# Side-chain substitutions in a minibinder against a PadR family regulator

The starting design was a 69-residue minibinder that rested its second and third helices against a PadR family transcriptional regulator from Actinomycetes.

Target sequence: MPSLSLAEWIVLTLVDEAPTHGFAVAALTGDGGTVGRVWHVPRPVVYRSLDRLGAFELVRVEATEAGSRGPQRSILTTTPAGAGAVSDWLGRPVEHVRDLRSEFLVKLALLDRRGRGTADLVARQREVVAPLGRALERRQATASGFDRVLAAWRSENVLAALRFLDAVDTHS

Starting binder sequence: MGKYLKYLTSKDDIEVISYYLRQYIDHGEEIFLELLKDAVREKLVKNGVSEKEAEEAGLFIKRFVKENF

Co-folded model of the target and the binder:
């Protein structure tokens, strides 16, 4: 499986929803788009992402529409490998707390678009985050000087993440 | 280095390059350096720069960004 940027994961996931065009994906990821308000991907980056996804055989052309007044438009869909990658990715928690405001949040938005529940992802995410909190509390208890300040800062970030995960469960 | 700037002037080129650079600066993911390198190389090749020079320019920009951000 090739390494994909978050922009490429977003584009792949949107193509996986249903066969679509590049301009429709760009409308969703751009200014005013329902996905773009969470993680912006500008139109030329969407097209570069589609090209890379095609080169990796995760996306393919399903059909080509003749444009009566505009350029010919390709209808894109995921391959079996692309669909499998999306399914695995959407179910996978992020490894670092700093990714909650980016990759994790965008996964929640994409699951919401698909009408899918988020409880399993949130539970898996909590299993990743909670041990980090306990480790930082132990470090804070034994640290001194500025190391204690650093440990407290990191602990507060983990606590905020856990509160966020609780809030997502309450409003699901 | 400056000799390549004339090939990177379209609105789309500037937007792609700026996006990958900003993503790397803000989030630190190495993939954005690779995407930046490839975007520069590809555009230079399309404008008639040799593949060797285009690759070298892309690698230079990647190294410069990594070392300074």

On the binder's second helix, Asp12, Glu15, Val16, Tyr19 and Tyr20 lay along the target stretch from Trp39 to Arg48. On its third, Ile31 and Phe32 met target Ser5, Leu35 touched target Arg52, and Glu42 formed a salt bridge with target Arg48.

All structures and binding outcomes were computed, and none was tested experimentally. Each round was compared with the parent sequence, the best design up to that point. Residues belong to the binder unless assigned to the target.

## 1. Tyr19Met

With Tyr19Met, the binder was predicted to bind far less avidly. Tyr19 had hydrogen-bonded to target Trp39 and the backbone of target His40 while leaning on target Pro42 and Val45. The variant could not be placed reliably, plausibly because methionine offers neither the ring nor the hydroxyl.

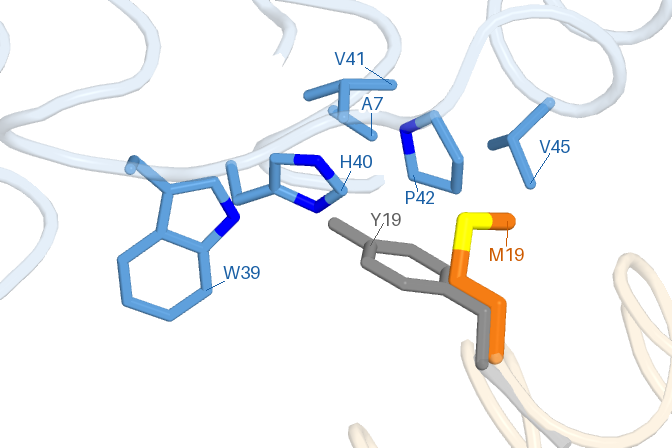
Tyr19Met laid onto the parent pose near target Trp39, His40, Pro42 and Val45, with the old side chain gray, the new one orange and target residues blue. Throughout, dashed lines are the polar contacts of just the one model drawn; the text counts only contacts that most of the models share.

## 2. Ile31Thr

Ile31Thr was modelled next, and it appeared to impair binding. Threonine kept isoleucine's contacts with target Ser3 and Ser5 and added target Leu4, but Tyr20 lost touch with target Val45. The smaller, more polar side chain may have buried less nonpolar surface.

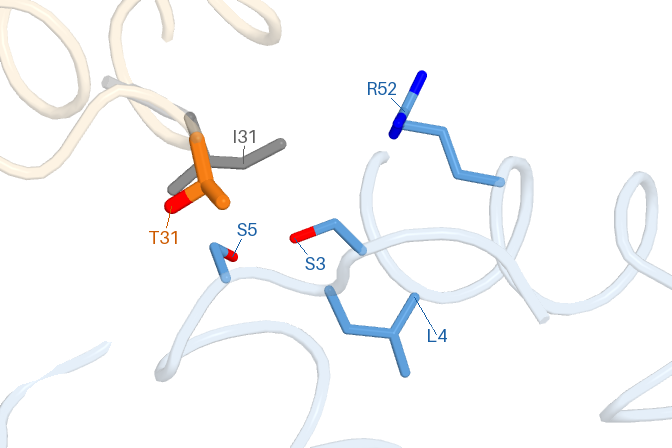
Ile31Thr beside target Ser3, Leu4 and Ser5.

## 3. Val16Thr

The predicted affinity with Val16Thr trailed that of the parent sequence by a wide margin. Val16 had nestled against target Pro44 and Arg48, and no dependable arrangement emerged for the variant. Since threonine nearly matches valine in shape, the likely cost was burying a hydroxyl.

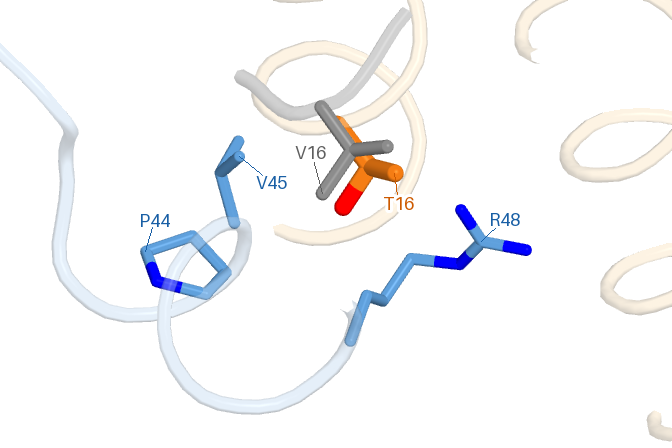
Val16Thr laid onto the parent pose, with target Pro44, Val45 and Arg48.

## 4. Tyr20Phe

For Tyr20Phe, the prediction was sharply reduced binding. Tyr20 had touched target Val45 and hydrogen-bonded to target Arg48. Removing only its hydroxyl left the binder's position uncertain, which suggested that this polar group helped to anchor the helix.

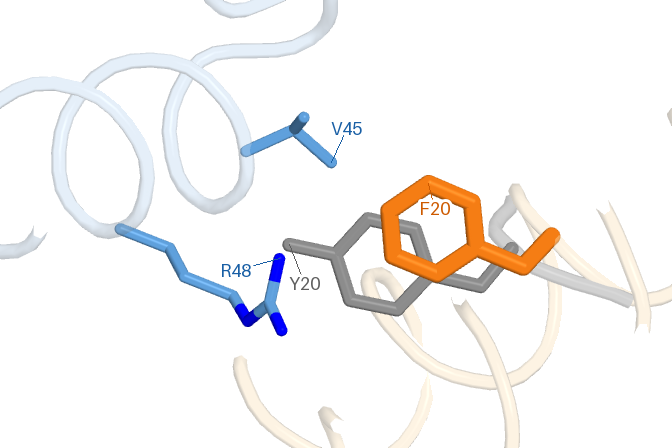
Tyr20Phe with target Val45 and Arg48.

## 5. Gln23Leu

Under Gln23Leu, interaction with the target was expected to be strongly disfavoured. Gln23 had only grazed target Trp39, yet the variant found no convincing binding mode. So marginal a contact did not explain the loss.

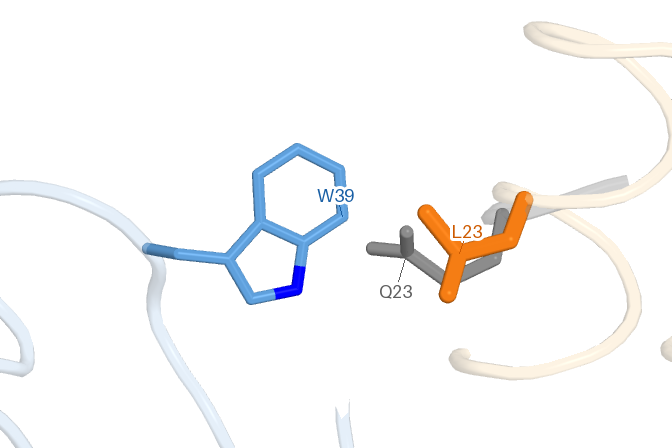
Gln23Leu near target Trp39.

## 6. Ala39Phe

With Ala39Phe, the binder was predicted to bind more avidly. Alanine had scarcely reached target Arg48, whereas phenylalanine lay against it, probably because a flat ring suits arginine's long chain and planar tip. Val16 gained contact with target Val45 as Tyr20 lost it, and Tyr19 reached target Ala7 but gave up its hydrogen bonds. The substitution was carried forward.

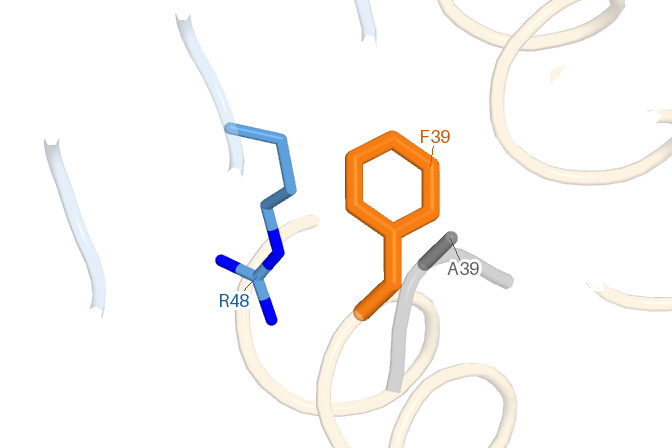
Ala39Phe with target Arg48.

## 7. Ile31Thr alongside Phe39

Modelled on the new parent sequence, Ile31Thr appeared to impair binding severely. Isoleucine had spanned target Ser3, Leu4 and Ser5, while threonine retained only the last. Tyr19 regained its hydrogen bond to the backbone of target His40, apparently without making up the difference.

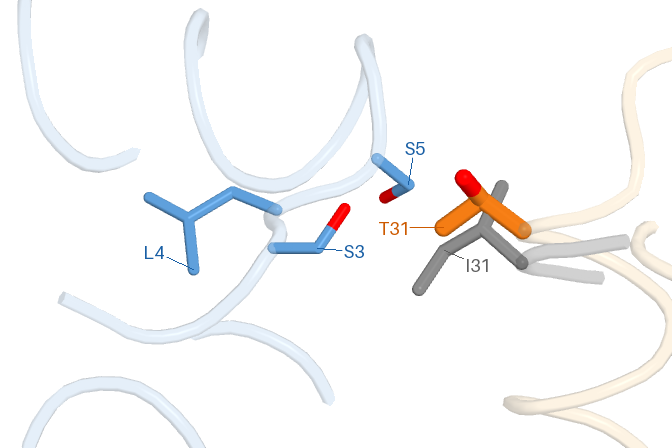
Ile31Thr with target Ser3, Leu4 and Ser5.

## 8. Asp12Ile, Gln23Met and Leu35His

The affinity computed for Asp12Ile, Gln23Met and Leu35His together fell far below that of the parent sequence. Asp12 had rested on target Pro44, Gln23 had brushed target Trp39, and Leu35 had met target Arg52. The variant gave no trustworthy pose, and no single substitution could be blamed.

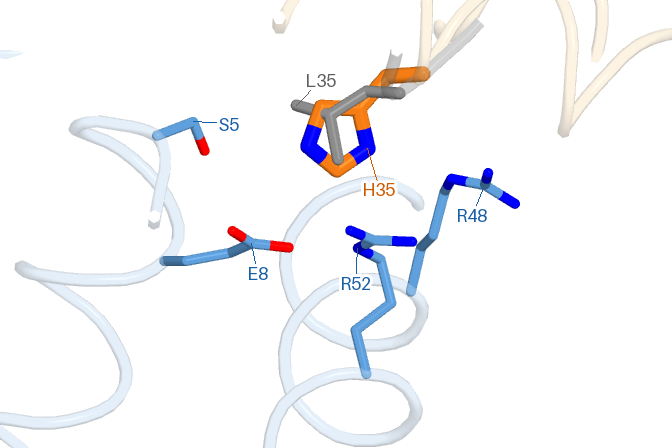
Leu35His among target Ser5, Glu8, Arg48 and Arg52.

## 9. His27Asn, Ile31Thr and Phe32Ser

For His27Asn, Ile31Thr and Phe32Ser combined, the prediction was enhanced binding. Asn27 kept histidine's contact with target Trp39 and added a hydrogen bond to target Arg101. Thr31 left target Leu4 but hydrogen-bonded to target Ser3. Ser32 largely withdrew from target Ser5, which Glu29 now touched. Tyr19 and Tyr20 hydrogen-bonded to target Trp39 and Arg48 respectively, although Val16 left target Val45 and Asp38 lost a salt bridge with target Arg52.

All three substitutions entered the parent sequence. Because Ile31Thr alone had twice fared worse, its effect may have depended on its neighbours, perhaps on room vacated by Phe32.

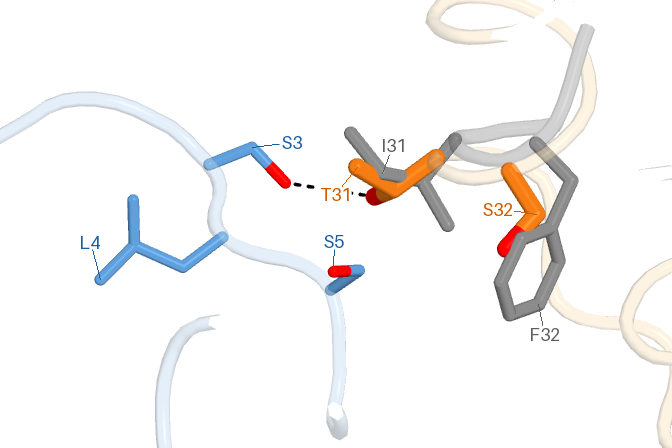
Ile31Thr and Phe32Ser beside target Ser3, Leu4 and Ser5.

## 10. Phe39Trp

Under Phe39Trp, binding was expected to be disfavoured. Tryptophan lay against target Arg48 just as phenylalanine had, but Glu15 lost target Pro44 while Gln23 settled onto target Trp39. The larger ring may have nudged the binder out of position.

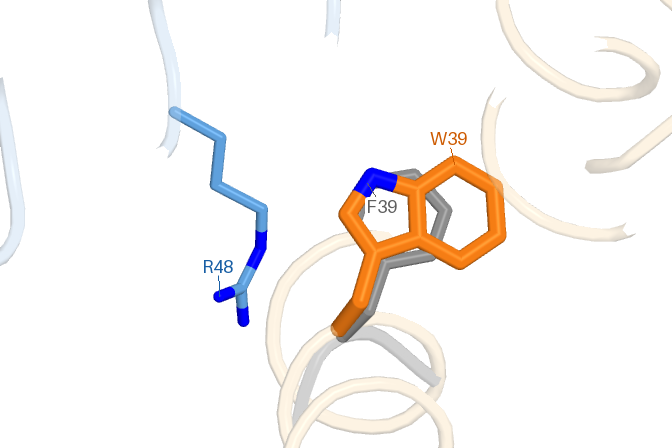
Phe39Trp with target Arg48.

## 11. Asn27His

With Asn27His, the binder was predicted to bind much as before. Histidine preserved the contact with target Trp39 but not the hydrogen bond to target Arg101, implying that this bond had contributed little to the gain in round 9. The parent sequence kept Asn27.

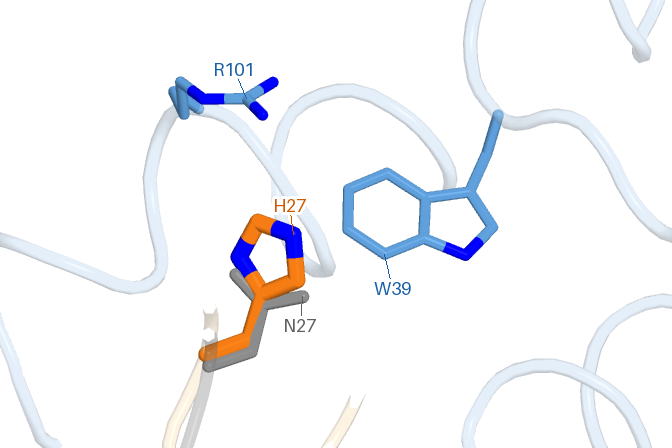
Asn27His with target Trp39 and Arg101.

## 12. Gln23Ala

When Gln23Ala was modelled, it appeared to enhance binding. Like glutamine, alanine hardly touched target Trp39, but Tyr19 now pressed against target Trp39 and Val41, and Val16 recovered target Val45. A small side chain probably let the helix seat more closely, which would also fit the poor result with leucine. Ala23 was retained.

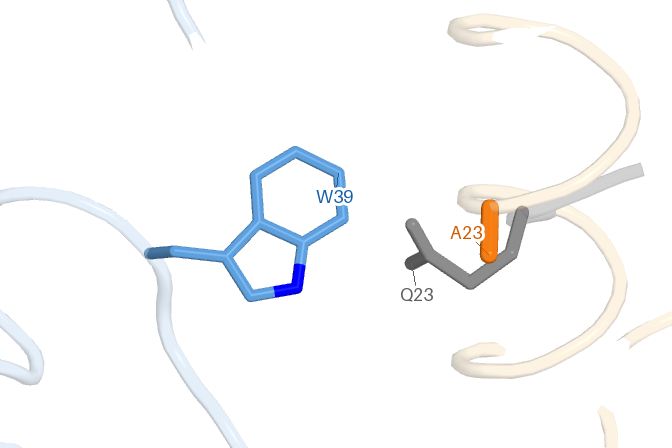
Gln23Ala near target Trp39.

## 13. Asp26Trp, Asn27Phe and Glu29Tyr

The predicted affinity with Asp26Trp, Asn27Phe and Glu29Tyr lagged far behind that of the parent sequence. Hydrogen bonds had linked the Asp26 backbone to target Arg101, Asn27 to target Arg98 and Ser102, and Glu29 to the backbone of target Leu6. All disappeared, and Trp26 found no stable partner.

Phe27 and Tyr29 both met target Trp39, and Tyr29 hydrogen-bonded to target Ser102, but Tyr19 lost target Val41 and Thr31 lost target Leu4. Collectively, the rings seemed too bulky for this largely polar patch.

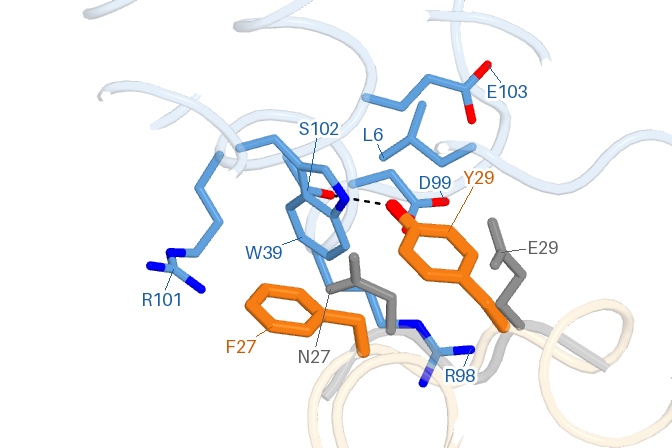
Asn27Phe and Glu29Tyr among target Leu6, Trp39, Arg98, Arg101 and Ser102.

## 14. Glu29Arg

For Glu29Arg, the prediction was greatly reduced binding. Glutamate, in the loop between the two helices, had touched target Ser5 and hydrogen-bonded to the backbone of target Leu6. Arginine instead formed a salt bridge with target Glu103, and Thr31 lost target Leu4. Target Leu6 begins a helix, where exposed backbone amides welcome a carboxylate, so the new ion pair was probably a poor exchange.

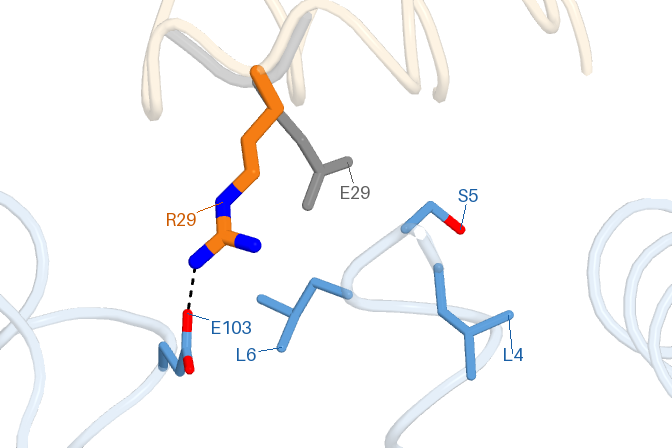
Glu29Arg with target Leu4, Ser5, Leu6 and Glu103.

## 15. Glu15Tyr, Arg22Gly and Thr31Asp

Under Glu15Tyr, Arg22Gly and Thr31Asp, interaction was expected to be disfavoured. Tyr15 kept target Pro44 but lost target Pro42, and Gly22 forfeited arginine's hydrogen bond to the backbone of target His40. Asp31 traded contact with target Leu4 for a hydrogen bond to target Ser3, while Tyr19 slipped off target Val41. Glycine may also have loosened the helix, but the individual effects could not be separated.

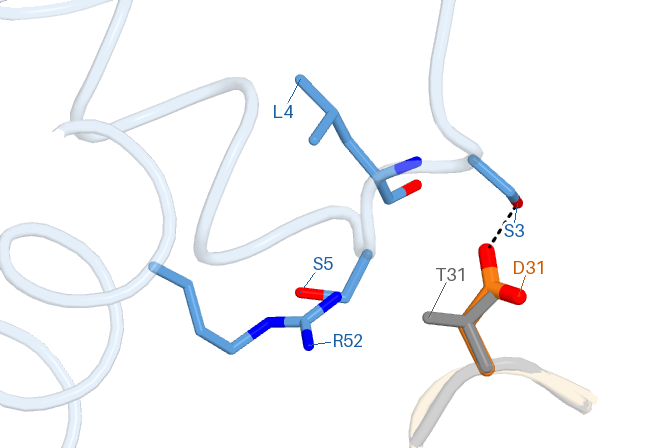
Thr31Asp beside target Ser3, Leu4 and Ser5.

## The final design and the target's preferences

The best design came from round 12 and carried Gln23Ala, His27Asn, Ile31Thr, Phe32Ser and Ala39Phe. Its interface was modelled with confidence, and it was predicted to bind far better than the starting design.

Final binder sequence: MGKYLKYLTSKDDIEVISYYLRAYIDNGEETSLELLKDFVREKLVKNGVSEKEAEEAGLFIKRFVKENF

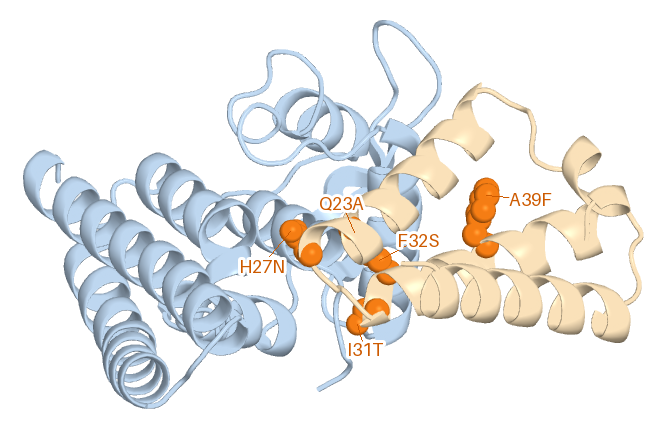
The final complex, with the target pale blue, the binder pale orange and side chains that differ from the start as orange spheres.

The predictions favoured a second helix anchored by nonpolar Val16 on target Pro44 and Val45, Tyr19 between target Trp39 and Val45, and Tyr20 offering its hydroxyl to target Arg48. That arginine was also met by Glu42 and by position 39, where phenylalanine outperformed both alanine and tryptophan. Position 23 was best kept small, position 27 accepted asparagine or histidine, and position 29 suited a glutamate facing the backbone of target Leu6. Small polar residues at 31 and 32 were favoured in combination, although threonine at 31 alone was not.

The predictions argued against methionine at 19, phenylalanine at 20, added polarity at 16, leucine at 23, a positive charge at 29, and crowding the loop region with aromatic rings.